A minibinder against a putative esterase from Bacillota

The target esterase, possibly a single domain of it: MKTVETSFSVRYAETDQMGIVYHANYYVWFEVGRTEFFKSAGLPYWEIEKQGVFLPVIEGFCRYRRSARFGDTVIVKTKVQDMKPTRLKLTYEVFRQHDGTLLAEGYTEHAFVDKDGRPLNLKKSHPHIWEVLDKLQNFHPSS

The starting binder, 67 residues long: DIDLETRMRVEKVEGDNLLLRITVKAKGLPPETFYVFAPKDAAYVEVNFHGVWIRVYNEYKRRRRNQ

Predicted structure:
């Protein structure tokens, strides 16, 4: 499965009064990585949602290992862990760029739903979106 | 070295609200589970884990795109 890397500088607004990143902010960084993952696949969120598919997070997990600080550059690595007709699981790893330290890791699990929040079987309802995501799941990053 | 884990799961969707199950685990402390009822559009919720307020962003909301 393709791993998408996204890098950015830690913003002052993301830190506490001591310049340390709030732990909850790693979920925001997961979202940044997830957004770039879909964009790189040619399926930015606005296009998916325009077609009537929504991906609420039904479970999120984060293991916080080390602090990031204002002035750090972080790298978020995002990939598909599991893809089913009704569910998508993405994993995330967050690194500090300059020394390669793993700062946090986690996952999000998503349901596919329509505009009314009703479950979709994406393979049946939107086979073109399903095929794009399924192909990305089957690629090796080094191939 | 900090060894903190947070898990958020949507247990139930009731109209414009969510029932969230939040689990917090940290090294050297018993894990705790919290049930929080929050609007779908809440930016975050907070839980008091062994005297420390832990903010958990509402990931259900964070999927929304600006039209």
């Amino acid at each position: 499965m393709k791993t998408v890397e996204t890098s950015f500088s830690v913003r002052y607004a993301e830190t506490d009064q001591m310049g340390i990143v709030y732990h909850a902010n790693y979920y925001v960084w997961f979202e940044v990585g997830r957004t770039e993952f879909f964009k790189s696949a040619g399926l930015p969120y606005w296009e998916i949602e325009k077609q009537g598919v929504f991906l609420p997070v039904i479970e999120g997990f984060c293991r916080y290992r080390r602090s990031a600080r204002f002035g750090d550059t972080v790298i978020v690595k995002t990939k598909v862990q599991d893809m089913k007709p009704t569910r998508l699981k993405l994993t995330y790893e967050v690194f500090r760029q300059h020394d390669g330290t793993l700062l946090a890791e986690g996952y999000t699990e998503h349901a596919f739903v329509d505009k009314d929040g009703r479950p979709l079987n994406l393979k049946k309802s939107h086979p073109h979106i399903w095929e794009v995501l399924d192909k990305l799941q089957n690629f090796h990053p080094s191939s | 070295d900090i060894d903190l884990e947070t898990r958020m799961r949507v247990e139930k969707v009731e109209g414009d609200n969510l029932l969230l199950r939040i689990t917090v685990k940290a090294k050297g402390l018993p894990p705790e589970t919290f049930y929080v009822f929050a609007p779908k559009d809440a930016a975050y919720v907070e839980v008091n884990f062994h005297g420390v307020w832990i903010r958990v962003y509402n990931e259900y909301k964070r999927r929304r795109r600006n039209q």

The site centres on a target strand running from I58 to Y64. The binder's first strand pairs with it through backbone hydrogen bonds, bringing binder E5 beside target R63 and binder R7 beside target E59. The binder's fifth strand lies against a target helix bearing H23, A24, Y27 and V28, and the binder loop that follows reaches toward target Y45, E49, P56 and V57.

All structures here, and the effect of every change, are computed by a model rather than measured. Each step alters the baseline, the best design so far, and its replacements, always in the binder, are kept only if the prediction improves.

1. M8Y+R55K comes out ahead in the prediction and becomes the baseline. In the first strand, Y8 keeps methionine's backbone hydrogen bond to target G60 and adds packing against target V57, E59 and G60. In the fifth, K55 only grazes target A24, where arginine rested. The ring's broader surface may help, but the two replacements cannot be judged separately.

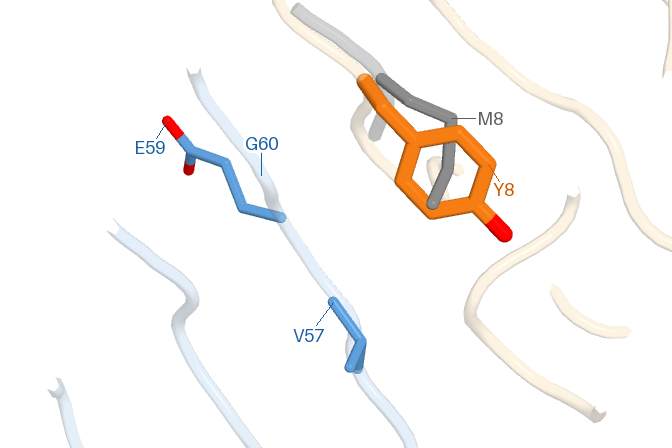
M8Y beside target V57, E59 and G60, with the old side chain gray, the new one orange and target residues blue. Throughout, dashed lines are the polar contacts of just the one model drawn; the text follows the consensus of the predictions, so the two can differ.

2. Y57L+R63M leaves the prediction essentially unchanged, so the baseline stands. Leucine preserves the fifth strand's contact with target V28 and also meets target A24. In the loop, M63 trades arginine's contact with target Y45 for the nonpolar target residues F54, P56 and V113, with no net benefit for the pair.

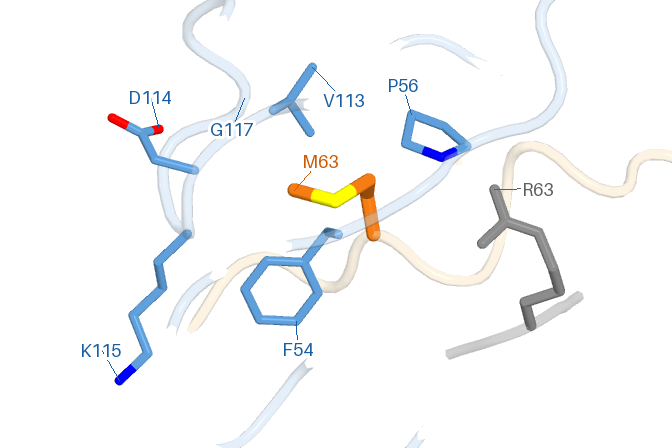
R63M near target F54, P56 and V113, with the old binder laid onto the new pose.

3. For T6V+E59D the predicted effect is neutral. Valine lacks threonine's hydroxyl and loses its hydrogen bonds to target Y27 and Y64, but the backbone pairing with target C62 survives. In the loop, D59 forms a salt bridge with target R34 while approaching the negative target E31, so attraction and repulsion may cancel.

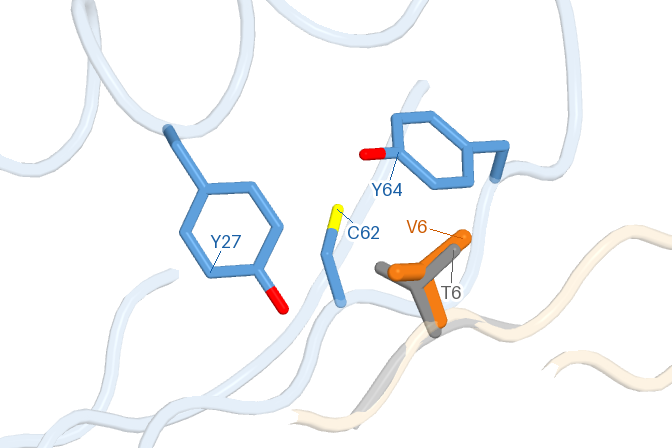
T6V with target Y27, C62 and Y64.

4. R7E+E59D is about as likely to bind as the baseline, by the model. Binder R7 had a salt bridge to target E59, a hydrogen bond to target Y107 and contact with target F61; glutamate gives these up and faces a like charge. D59 again sits between opposing charges, and binder Y57 gains a hydrogen bond to target E31. The contacts do not explain why the losses cost so little.

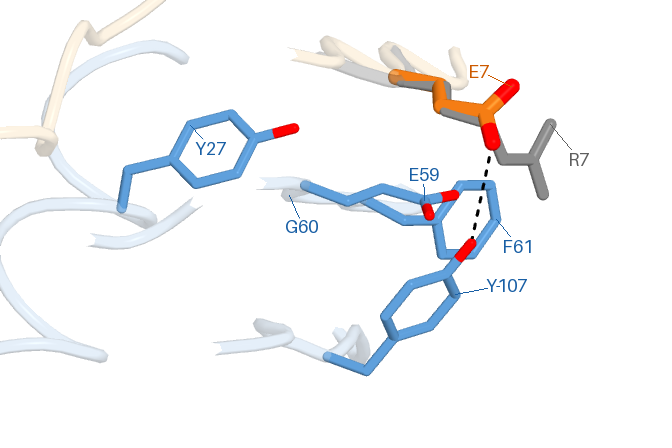
R7E with target E59, F61 and Y107.

5. I2L+Y60F makes no appreciable difference to the prediction. Near the binder's amino terminus, isoleucine lay against target Y64 and S67 and bonded to the backbone of target R65, whereas leucine just brushes target Y64. F60 rests on target P56 as tyrosine did, suggesting that this contact needs no hydroxyl.

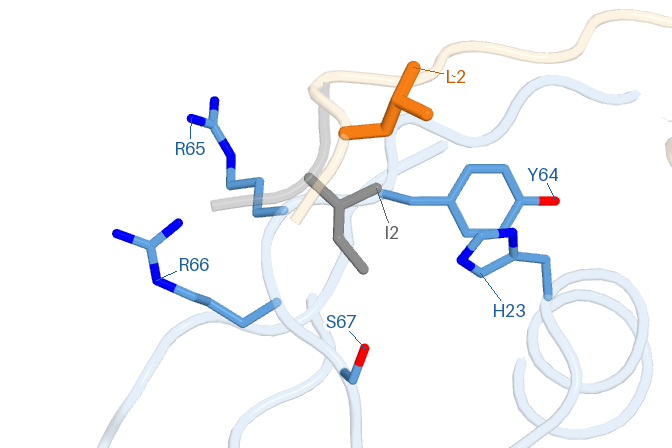
I2L beside target Y64, R65 and S67.

6. The predicted effect of E5Q+T6Y is negative. Glutamine still lies against target F61 and R63 but, being uncharged, loses the salt bridge to the latter. Y6 leans on target Y27 in place of threonine's side-chain hydrogen bonds, and binder Y8 loses some packing. Either the missing charge or the added bulk in this strand could be responsible.

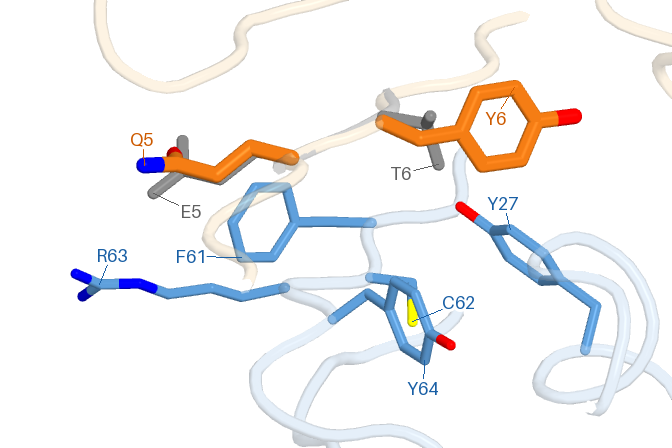
E5Q+T6Y with target Y27, F61, R63 and Y64.

7. E59Q+R63Y comes out level with the baseline and is not kept. Q59 retains contact with target V57, adds a backbone hydrogen bond to it and reaches target Y27. Y63 lies against target E31, where arginine had touched target Y45. These new loop contacts bring no predicted gain.

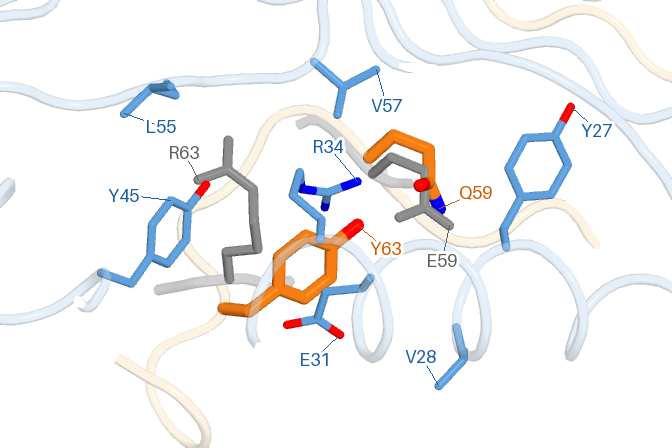
E59Q+R63Y among target Y27, E31, Y45 and V57.

8. With E59Q+R62F the design is more likely to bind, by the model, and both replacements are carried forward. Q59 repeats its contacts from step 7. Binder R62 hardly reached target E31, whereas phenylalanine settles against target F54, V113 and G117. An aromatic ring suits this nonpolar patch and plausibly explains the difference from step 7, although it is not tested alone.

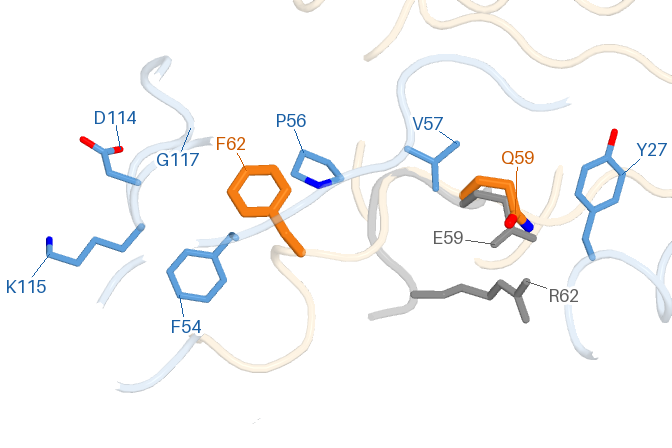
E59Q+R62F near target Y27, F54, V57 and G117, with the old binder laid onto the new pose.

9. Y8L+R63Y has a positive predicted effect and gives the new baseline. L8 maintains the backbone bond to target G60. Binder R63 had no lasting contact, but tyrosine fits against target Y45, F54, L55 and P56 and makes hydrogen bonds with target R34, E49 and L55. Binder R64 also gains a salt bridge to target E49. The same tyrosine sat elsewhere in step 7, so its placement may depend on neighbours such as F62.

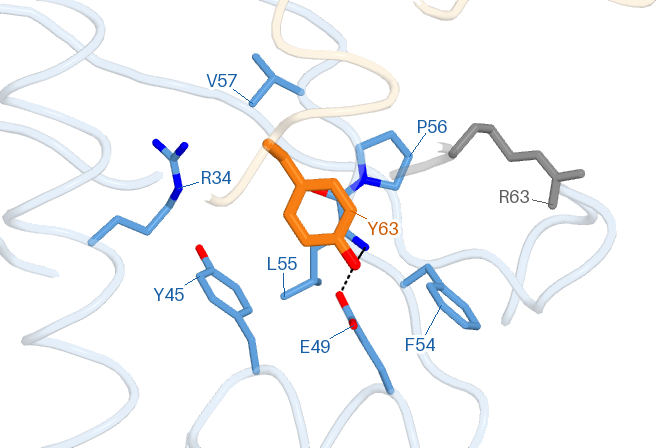
R63Y among target Y45, E49, F54 and P56, with the old binder laid onto the new pose.

10. I2L+T6I comes out neither ahead nor behind. This time L2 holds the backbone bond to target R65 and lies along target Y64, R65 and R66. I6 exchanges threonine's side-chain hydrogen bond to target Y27 for contact with target H23 and Y64, while binder L4 loses target H23. Packing seems to be redistributed rather than improved.

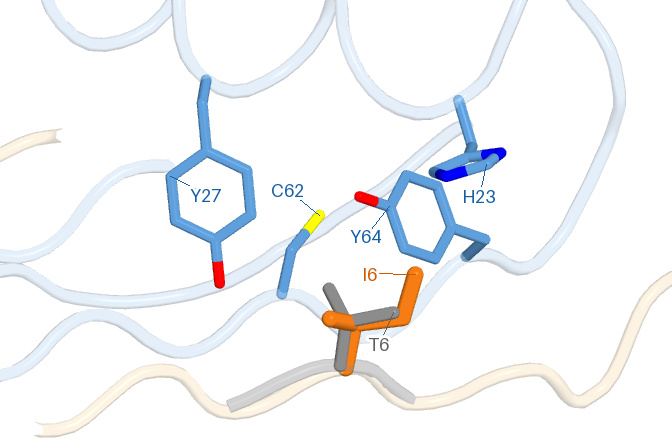
T6I with target H23, Y27 and Y64.

11. E5R alone makes the design less likely to bind, by the model. Arginine covers target F61 and R63 as glutamate did, but the salt bridge becomes a close approach of two positive charges. Farther away, binder K55 and Q59 lose backbone hydrogen bonds. Repulsion from target R63 is the likeliest cause, and the loss of the same bridge may have mattered in step 6.

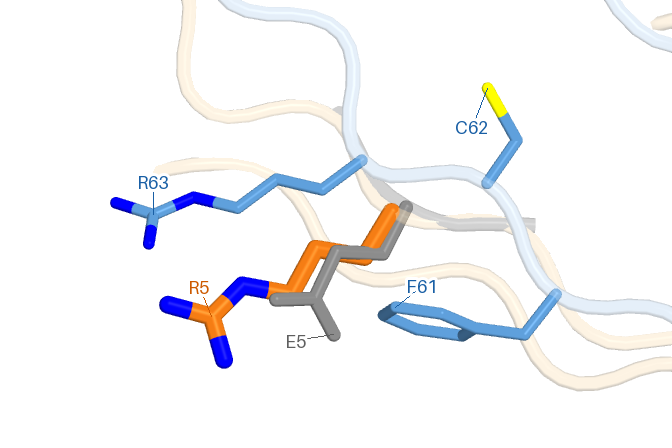
E5R beside target F61, C62 and R63.

12. The prediction is indifferent to T6I+L8Y. I6 again meets target H23 and Y64, and Y8 makes only the backbone bond to target G60 that leucine made. Since restoring tyrosine here carries no evident cost, the gain in step 9 probably owes more to Y63 than to L8.

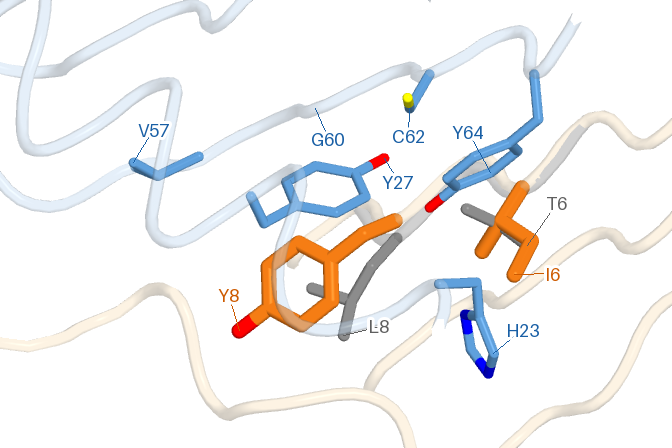
T6I+L8Y with target H23, Y27, G60 and Y64.

13. E5R+N48L falls far behind in the prediction. R5 once more confronts target R63 where glutamate formed a salt bridge. The binder shifts, and its D1 and K55 lose their links to target R66 and Y22, respectively. Position 48, in the fourth strand, has no stable target contact as either residue, so any added harm from leucine is presumably indirect.

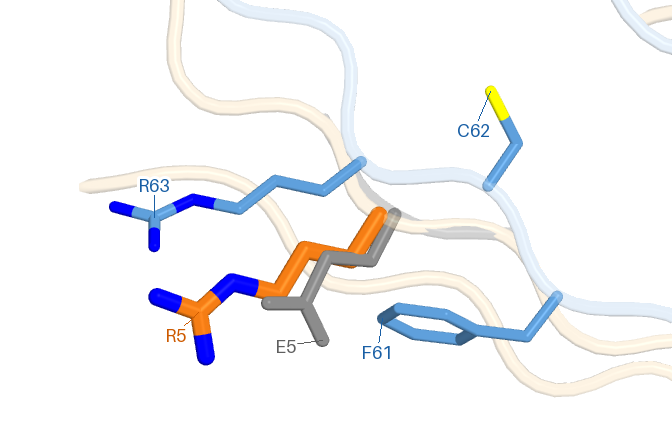
E5R with target F61, C62 and R63.

14. For E5Q+R7L the predicted effect is strongly negative. Both side chains still rest on target F61, but the salt bridges to target R63 and E59 disappear together, as does the hydrogen bond to target Y107. Losing R7 was tolerated in step 4, where E5 remained, which suggests that this strand depends on E5 or on keeping at least one charge pair.

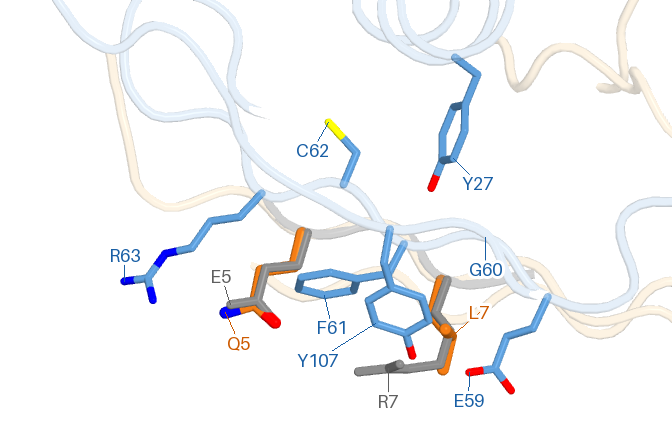
E5Q+R7L across target E59, F61, R63 and Y107.

15. K55E+Y60R is much less likely to bind, by the model. Lysine lay against target Y22 and A24, with backbone hydrogen bonds to target Y22 and H23; glutamate keeps only the contact with target A24. R60 leaves target P56, where the tyrosine ring sat, and merely skims target V28 and E31. The binder moves and its Y57 loses contact with the helix. Either replacement could drive the disruption.

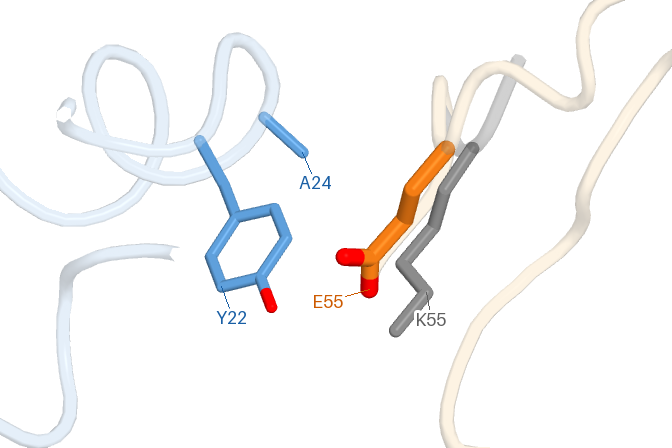
K55E beside target Y22 and A24.

16. V24I comes out ahead in the prediction and joins the baseline. This second-strand position has no persistent contact with the target before or after. Elsewhere, binder I2 gains packing against target R65, and binder F62 against target V113 and K115. The slightly larger side chain may adjust the binder's own fold, though the contacts do not establish how.

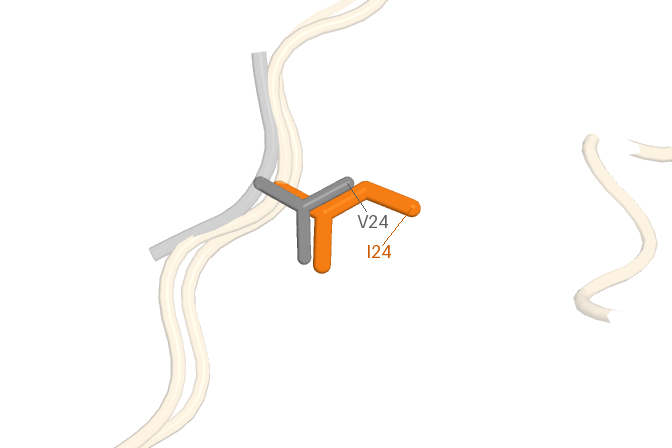
V24I, with no target residue close enough to be drawn.

17. Q59I+Y60W has little predicted effect and is set aside. Isoleucine touches target Y27 and V57 just as glutamine did. Tryptophan gives up tyrosine's place on target P56 and scarcely reaches target V57, while binder Y57 and F62 lose some packing. Because the design tolerates this, departure from target P56 is unlikely to explain step 15 by itself.

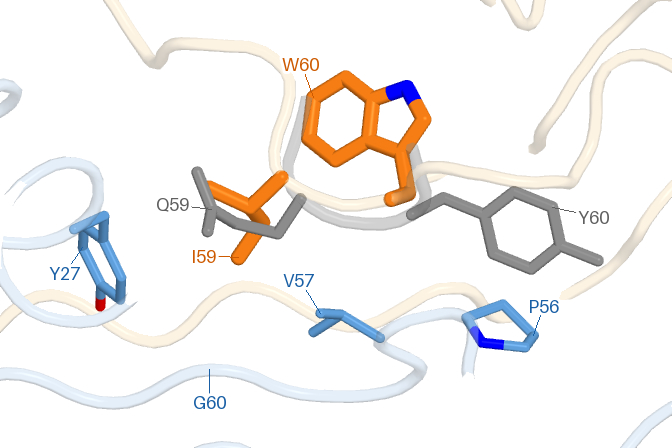
Q59I+Y60W with target Y27, P56 and V57.

18. D1S+F62G comes out behind in the prediction. At the amino terminus, serine cannot form aspartate's salt bridge to target R66. In the loop, glycine removes the ring that covered target F54, P56, V113 and K115 through G117. The result fits the role proposed for F62 in step 8, but the lost charge may contribute too.

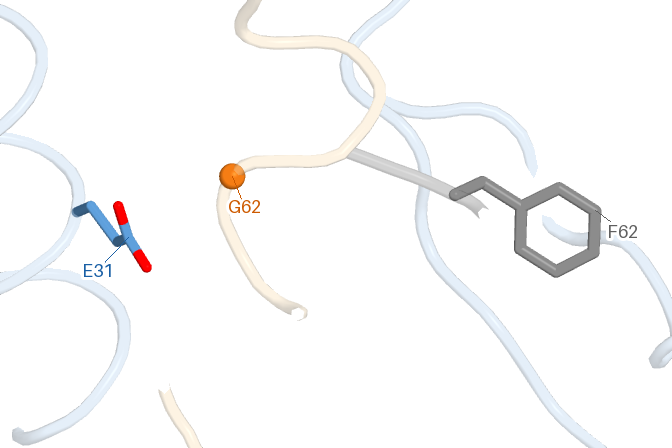
F62G with target E31, the old binder laid onto the new pose.

The best design is the baseline from step 16. It differs from the start by M8L+V24I+R55K+E59Q+R62F+R63Y, comes out far ahead of it in the prediction, and has a confidently modelled interface.

Its sequence: DIDLETRLRVEKVEGDNLLLRITIKAKGLPPETFYVFAPKDAAYVEVNFHGVWIKVYNQYKFYRRNQ

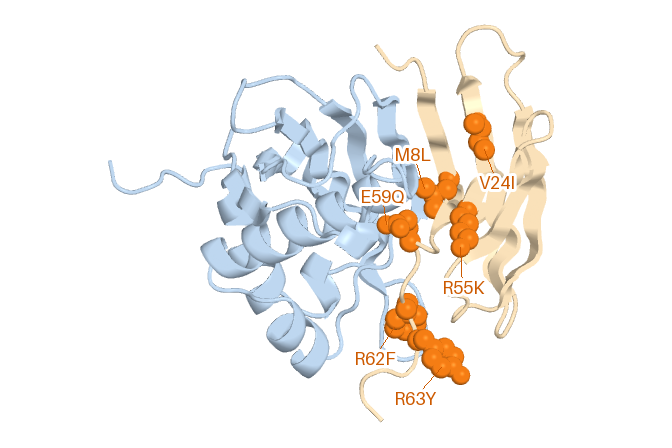
The whole final complex, with the target pale blue, the binder pale orange and side chains that differ from the start as orange spheres.

The predictions favor a binder strand paired with target I58 through R65 and carrying complementary charges. The clearest preference is for glutamate at binder position 5, opposite target R63: every design that neutralizes or reverses this charge falls behind. Binder R7 and D1 supply further salt bridges, though R7 can be lost while E5 remains and D1 is never tested alone. Position 6 accepts threonine, valine or isoleucine, all branched residues suited to strands, and position 8 pairs through its backbone as either leucine or tyrosine.

In the binder's last loop, the predictions favor phenylalanine at 62, over the nonpolar patch around target F54, P56 and V113. Tyrosine at 63 accompanies a gain once F62 is present, although its contacts do not persist in the final model. Position 59 is permissive, position 60 accepts the three aromatic residues tried, and K55 and a tyrosine or leucine at 57 sit against target Y22 and the adjoining helix. Away from the interface, isoleucine is preferred to valine at binder position 24. The changes to avoid are a positive charge at 5, removal of both central salt bridges, an acid at 55 combined with arginine at 60, and the joint loss of D1 and the ring at 62.